Mutating a minibinder against a bacterial HEAT repeat domain-containing protein

The target is a HEAT repeat domain-containing protein from bacteria.

Target sequence: MLGQLLNSLDDPKVAIGILAALNEPSLSERVTAVAGAAGRAPADVIASTVRGFLDTASDDHWLQLVGIMNRAEDPGLSAVRAILNKALPEQAP

Starting binder sequence: SVEEMVEYLYGRMNPELLEDLKEVFREIGYSEEEIERLIRQFLRMVAQGYTILEIARYFIDELRPKATRRKQWSVLVILVYAYRSLMQ

Predicted starting complex, target first:
Amino acid sequence: MLGQLLNSLDDPKVAIGILAALNEPSLSERVTAVAGAAGRAPADVIASTVRGFLDTASDDHWLQLVGIMNRAEDPGLSAVRAILNKALPEQAP
Amino acid sequence: SVEEMVEYLYGRMNPELLEDLKEVFREIGYSEEEIERLIRQFLRMVAQGYTILEIARYFIDELRPKATRRKQWSVLVILVYAYRSLMQ
């Protein structure tokens, strides 16, 4: 079940569902803005951002994610939220 | 005893989480004997009161020579779910 979530990040429909489930309007706006600027689908931005982070993150970043997941109601969703918050470009005012 | 608690915890693991964990270990390339040792090591650490962060550090180091970063991540996520379920 849970291992399926990680494989499902390759599926754009799952990535869109994750964006909706994040329930964090500023993060959704950041994903949409990044996607628009790059000419890419929001789902593709989510998937590529998460994959890139997991491939390059330090052990310390992974331990931070483990702590976040342990405290969260939904560990998998909380990890994705944290990754997107850290790895997406900030939008300048 | 610690070993009695390990066997108790093994029997209490969510069967789906247990199978997911075994499958990821197989994909990494561990033998069935090695998989059983890894699962019991996780449970021993739970039984001995290690925090999830200490357990994660152990498995990051253990998996590094054999597993891709994505498979290491898959293991860690499953261990968090298992840890929380067992600590309820």

All structures and binding outcomes here are computational predictions, and none comes from an assay.

Q: The starting binder is the first template. Its Arg70 forms a salt bridge with target Asp55 beside target Arg51, Ser74 grazes target Leu6, and Val80 rests on target Met69. What does p.Arg70Trp + p.Ser74Ala + p.Val80Glu do?

A: Predicted affinity is far lower, so the template stays. No reliable binding arrangement emerges. Placing a charge against nonpolar Met69 may be costly, but the mutations cannot be judged separately.

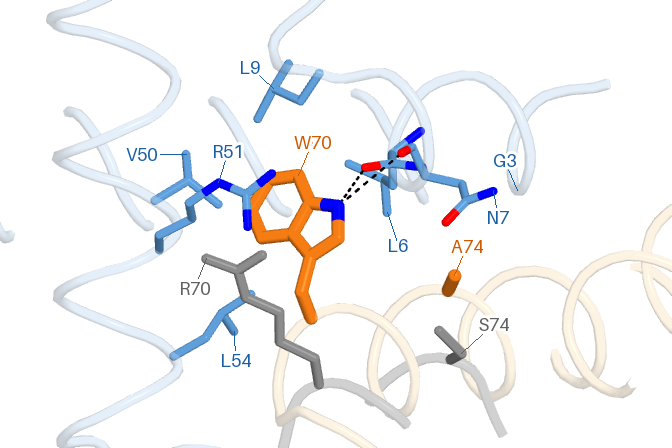
Binder p.Arg70Trp + p.Ser74Ala, with old side chains gray, new ones orange, and target residues including Leu6, Arg51 and Leu54 blue. Throughout, dashed lines are the polar contacts of just the one model drawn; the text goes by what most predictions agree on, which may be fewer bonds.

Q: Binder Asp20, in helix 2, just reaches target Met1. What happens with p.Asp20Glu?

A: Predicted affinity is essentially unchanged, and the mutation is not kept. The longer glutamate lies against Met1, apparently adding little.

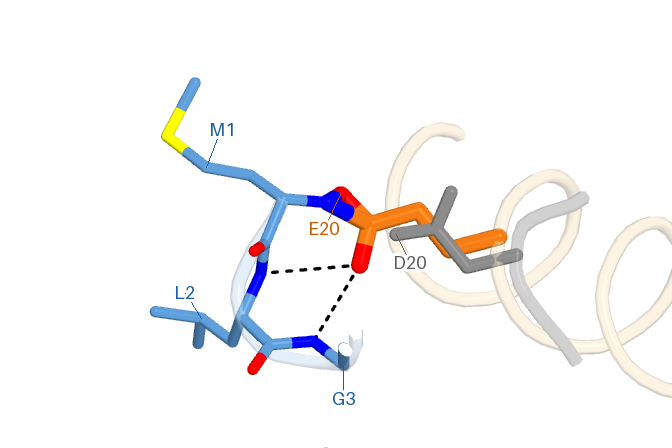
Binder p.Asp20Glu with target Met1, Leu2 and Gly3.

Q: Binder Leu53 touches target Val66, Ser74 grazes target Leu6, and Trp73 sits among target Leu6, Leu54, Trp62, Leu65, Met69 and Ala79. How does p.Leu53Glu + p.Trp73Phe + p.Ser74Glu fare?

A: The complex is predicted to be about as stable, so the template stands. Phe73 keeps the same neighbors, suggesting that a smaller ring can serve. Glu53 only brushes target Leu63 and Gly67, while Glu74 meets target Gly3.

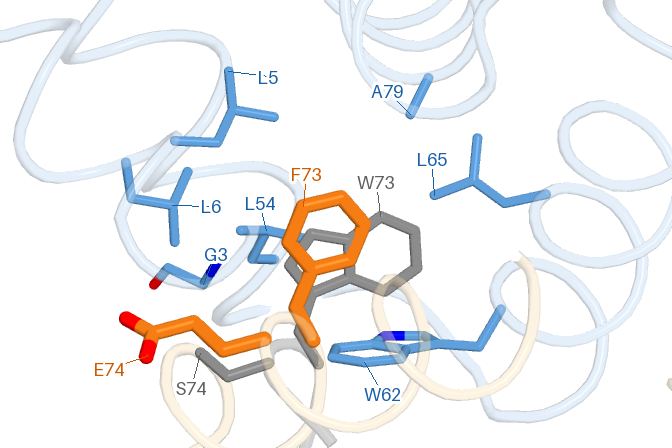
Binder p.Trp73Phe + p.Ser74Glu with target Gly3, Leu6, Leu54 and Trp62.

Q: Binder Val77, in helix 5, contacts target Leu2 and Met69. What follows from p.Val77Trp?

A: Predicted affinity is higher, and this candidate becomes the template. Trp77 retains those contacts and also reaches target Met1, Leu5, Gly76 and Ala79. Its broad ring probably buries nonpolar surface that valine is too small to cover.

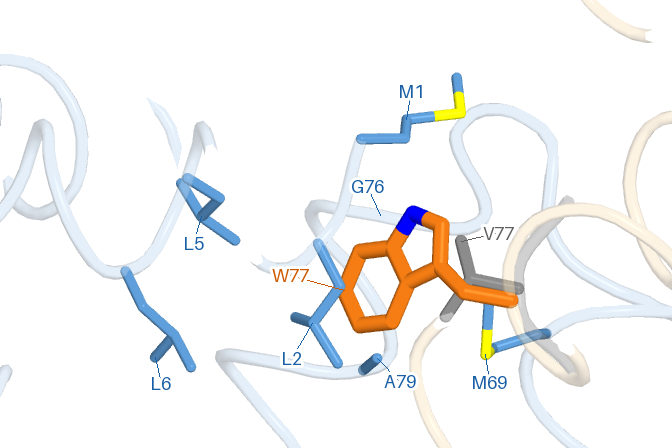
Binder p.Val77Trp with target Met1, Leu2, Leu5, Met69, Gly76 and Ala79.

Q: Binder Arg84 hydrogen-bonds to the target backbone at Asn70 and Ala72 and leans on target Asn70 and Pro75. What about p.Arg84Phe?

A: This is predicted to destabilize the complex greatly and is discarded. The binder cannot be placed with confidence. Phenylalanine has no side-chain donor for backbone carbonyls, so losing those hydrogen bonds is a likely cause.

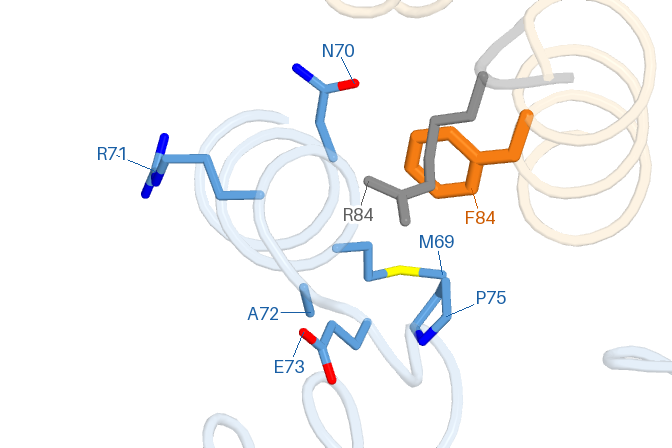
Binder p.Arg84Phe with target Asn70, Ala72 and Pro75.

Q: Binder Leu53, in helix 4, lies against target Val66. What does p.Leu53Phe change?

A: The candidate has lower predicted affinity and is dropped. Phe53 contacts target Leu63 and Gly67 instead, while binder Ile60 loses target Leu63 and binder Tyr81 loses target Met1. The rigid ring may disturb the surrounding fit.

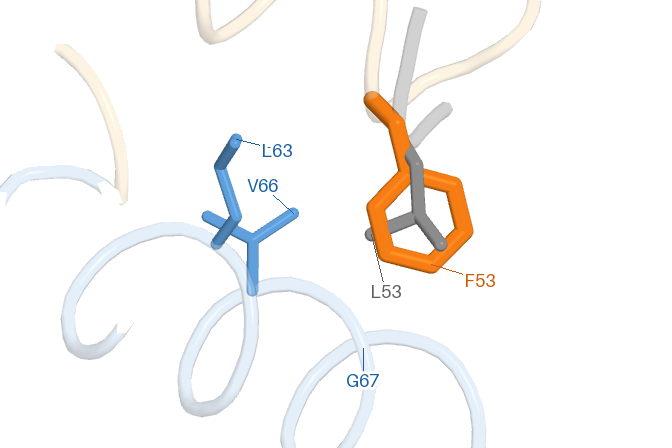
Binder p.Leu53Phe with target Leu63, Val66 and Gly67.

Q: Binder Trp73 now nestles among target Leu2, Leu54, Trp62, Leu65, Val66 and Met69. What is the effect of p.Trp73Asn?

A: Predicted affinity holds roughly level, and the template is retained. Asn73 gives up most of that packing but still touches Trp62 and hydrogen-bonds to the Leu54 backbone. The new bond may offset the lost burial.

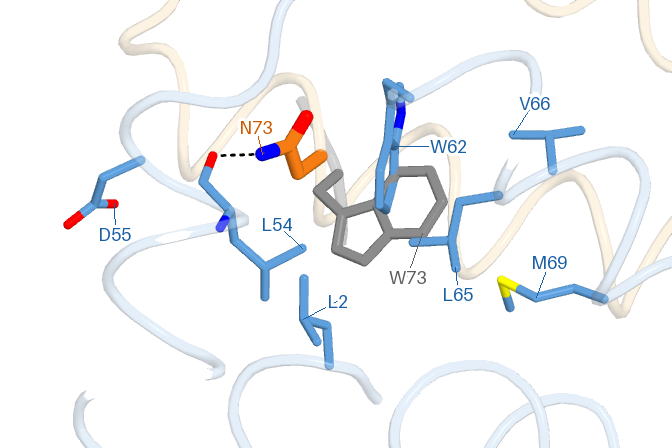
Binder p.Trp73Asn with target Leu54, Trp62, Leu65 and Met69.

Q: Binder Ile52 touches target Val66 and Asn70. How does p.Ile52Ala compare?

A: There is little difference in predicted stability, and the mutation is left out. Ala52 keeps only Asn70, which suggests that this position's contact with Val66 is dispensable.

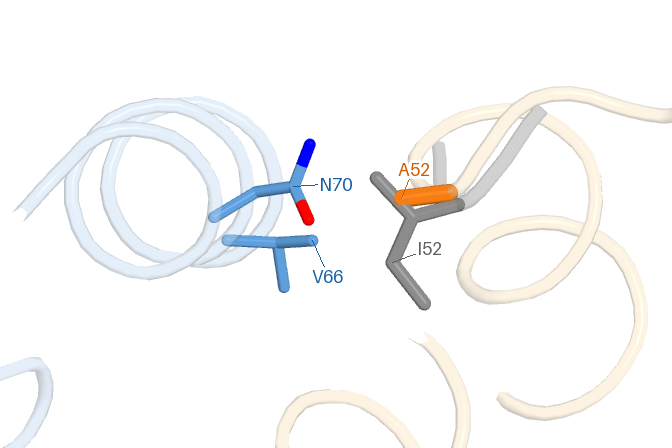
Binder p.Ile52Ala with target Val66 and Asn70.

Q: Binder Phe25 has no lasting target contact, Trp73 occupies the patch around target Trp62, and Ile78 skims target Met1. What comes of p.Phe25Leu + p.Trp73Asn + p.Ile78Gln?

A: The set is predicted to destabilize the complex and is not adopted. Asn73 hydrogen-bonds to target Trp62 and the target backbone at Leu54, while Gln78 grazes target Met1, Leu2 and Gly3. Binder Trp77 loses target Met1 and Gly76. Shrinking Phe25 might alter the binder's internal packing, though its effect is not isolated.

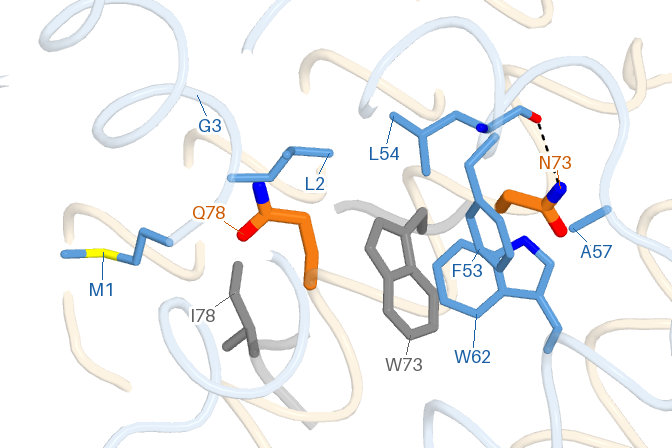
Binder p.Trp73Asn + p.Ile78Gln with target Met1, Gly3, Leu54 and Trp62.

Q: With binder Leu53 on target Val66, Trp73 by target Trp62 and Ile78 skimming target Met1, what does p.Leu53Glu + p.Trp73Asn + p.Ile78Gln do?

A: Together these are predicted to stabilize the complex, and all three enter the template. Glu53 touches target Gly67 and forms a salt bridge with target Arg71. Asn73 hydrogen-bonds to the target's Trp62 and Leu54 backbone, Gln78 settles on target Met1, and binder Arg84 gains a bond to the backbone of target Glu73. The salt bridge, absent from the earlier Glu53 candidate, may help, but the credit belongs to the combination.

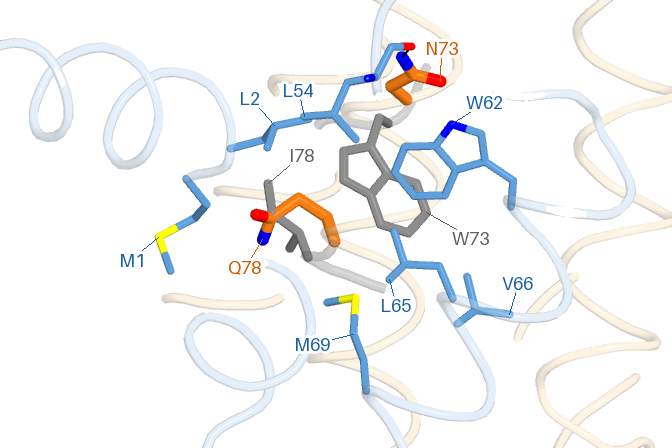
Binder p.Trp73Asn + p.Ile78Gln with target Met1, Leu54, Trp62 and Met69.

Q: Binder Arg70 pairs with the opposite charge of target Asp55. What results from p.Arg70Asp?

A: Predicted affinity is higher, making this candidate the template. The salt bridge disappears and Asp70 finds no consistent target partner, so the contacts do not explain the gain.

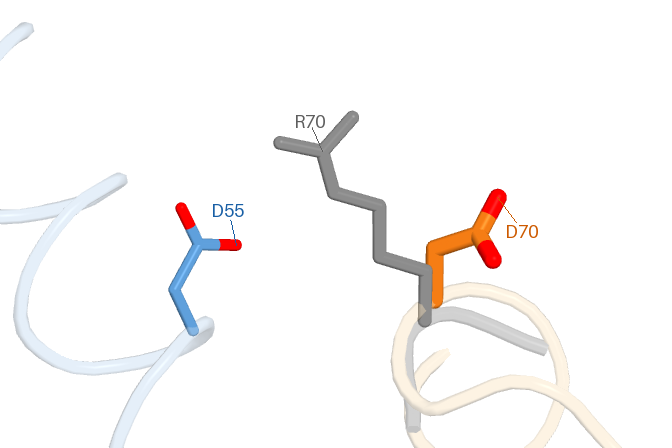
Binder p.Arg70Asp with target Asp55.

Q: Binder Arg69 rests on target Asp55 and hydrogen-bonds to the target backbone at Asp55 and Ala57. How does p.Arg69Val fare?

A: Predicted affinity is similar, so Arg69 stays. Valine touches Asp55 without the hydrogen bonds, and binder Trp77 regains target Met1. Those bonds seem to offer little net benefit.

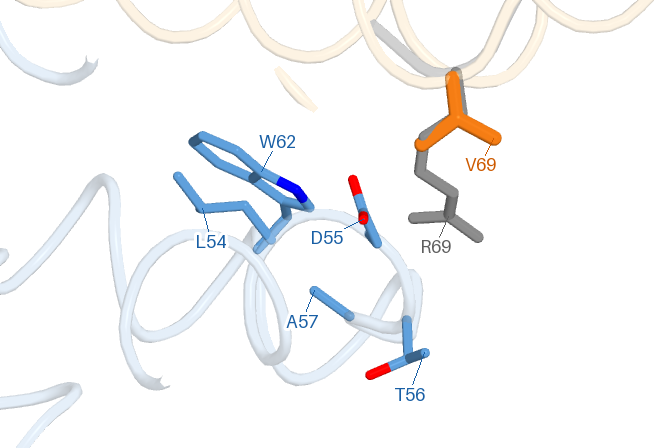
Binder p.Arg69Val with target Asp55, Thr56 and Ala57.

Q: Binder Arg64 pairs with target Asp59, while binder Tyr81 and Arg84 touch target Pro75 and hydrogen-bond to nearby target backbone. What happens with p.Arg64Gln + p.Tyr81Arg + p.Arg84Leu?

A: Much lower predicted affinity rules this candidate out, and its position on the target is uncertain. Removing Arg84 could contribute, as the phenylalanine result suggests, but the other mutations may share the blame.

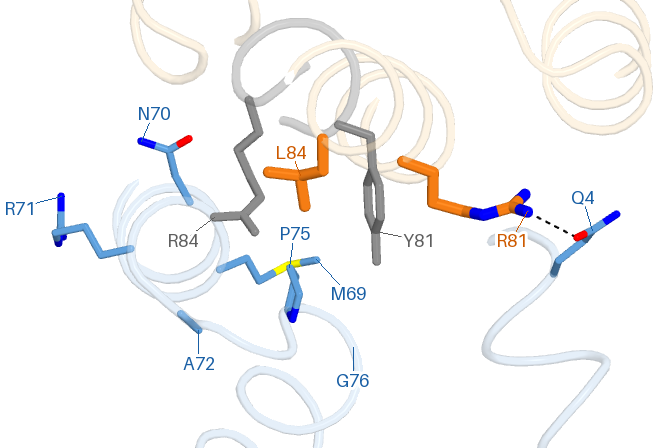
Binder p.Tyr81Arg + p.Arg84Leu with target Asn70, Ala72, Pro75 and Gly76.

Q: Binder Arg64, in helix 4, makes a salt bridge with target Asp59. What does p.Arg64Asn do?

A: The complex's predicted stability hardly moves, and the template remains. Asn64 makes no persistent target contact. The bridge may be worth little because water competes for both charges.

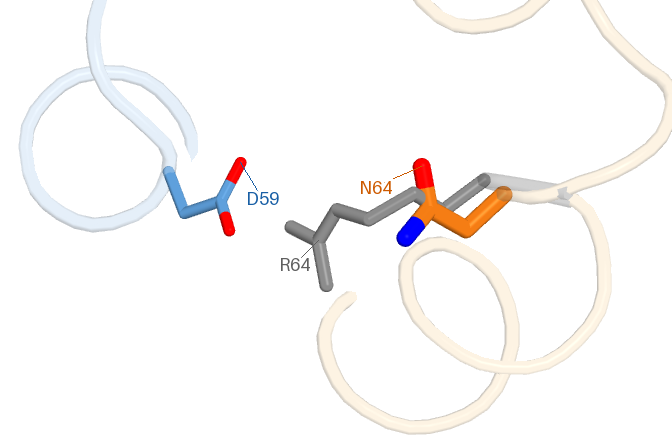
Binder p.Arg64Asn with target Asp59.

Q: Binder Arg69 bonds to the target backbone at Asp55 and Ala57, Trp77 covers the patch around target Leu2 and Met69, and Gln78 touches target Met1. What about p.Arg69Glu + p.Trp77Gln + p.Gln78Met?

A: These are predicted to destabilize the complex severely and are rejected. No dependable bound structure results. Losing the tryptophan's packing and bringing glutamate near acidic Asp55 are both plausible causes.

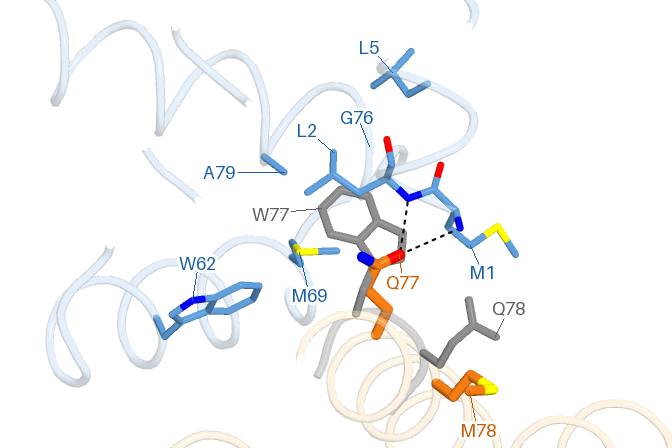
Binder p.Trp77Gln + p.Gln78Met with target Met1, Leu2, Leu5 and Met69.

Q: Binder Tyr81 lies on target Pro75 and hydrogen-bonds to the backbone of target Gly76. What is the effect of p.Tyr81Asn?

A: Predicted affinity is far lower, so tyrosine stays. Asn81 scarcely reaches Pro75 and loses the hydrogen bond. It is probably too short to replace either the ring or its hydroxyl.

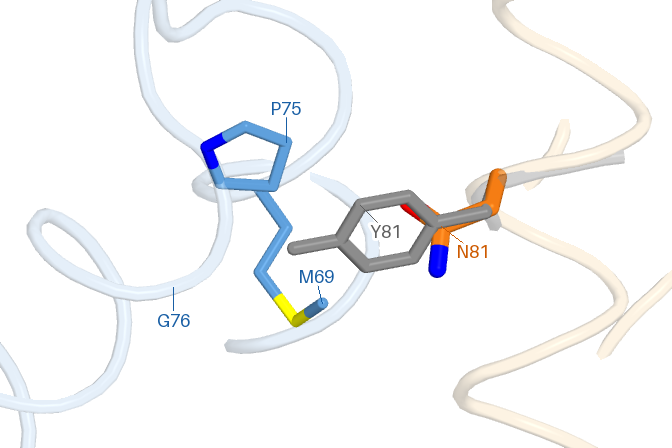
Binder p.Tyr81Asn with target Met69, Pro75 and Gly76.

The best design overall carries p.Leu53Glu + p.Arg70Asp + p.Trp73Asn + p.Val77Trp + p.Ile78Gln, and its predicted affinity is far higher than the starting binder's.

Final binder sequence: SVEEMVEYLYGRMNPELLEDLKEVFREIGYSEEEIERLIRQFLRMVAQGYTIEEIARYFIDELRPKATRDKQNSVLWQLVYAYRSLMQ

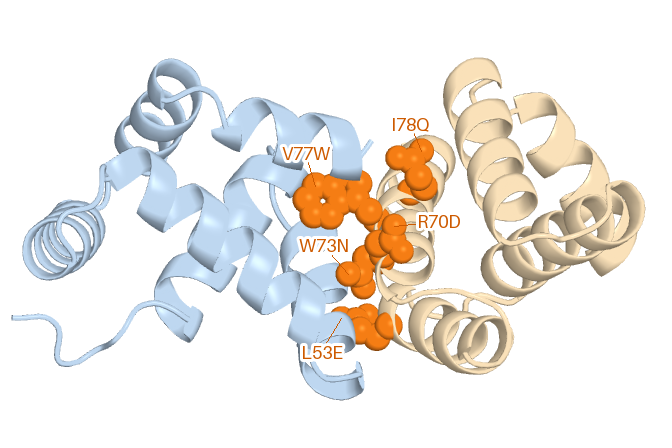
The final complex, with the target pale blue, the binder pale orange, and side chains that differ from the start as orange spheres.

The predictions favor a binder anchored by helix 5. They call for a large nonpolar ring at position 77 over target Leu2, Leu5, Met69 and Ala79, tyrosine at 81 against target Pro75 and Gly76, and arginine at 84 to donate hydrogen bonds to the target backbone at Asn70, Ala72 and Glu73. They also favor binder Glu53, Asn73 and Gln78 as a set, with Glu53 facing target Arg71, and aspartate over arginine at binder position 70.

Binder positions 20, 52, 64 and 69 tolerate the single mutations tried, and 73 accepts a ring or a small hydrogen-bonding amide. The predictions argue against phenylalanine at 53 or 84 and a short side chain at 81. With less certainty, since other mutations accompany them, glutamine at 77 and glutamate at 80 are also best avoided.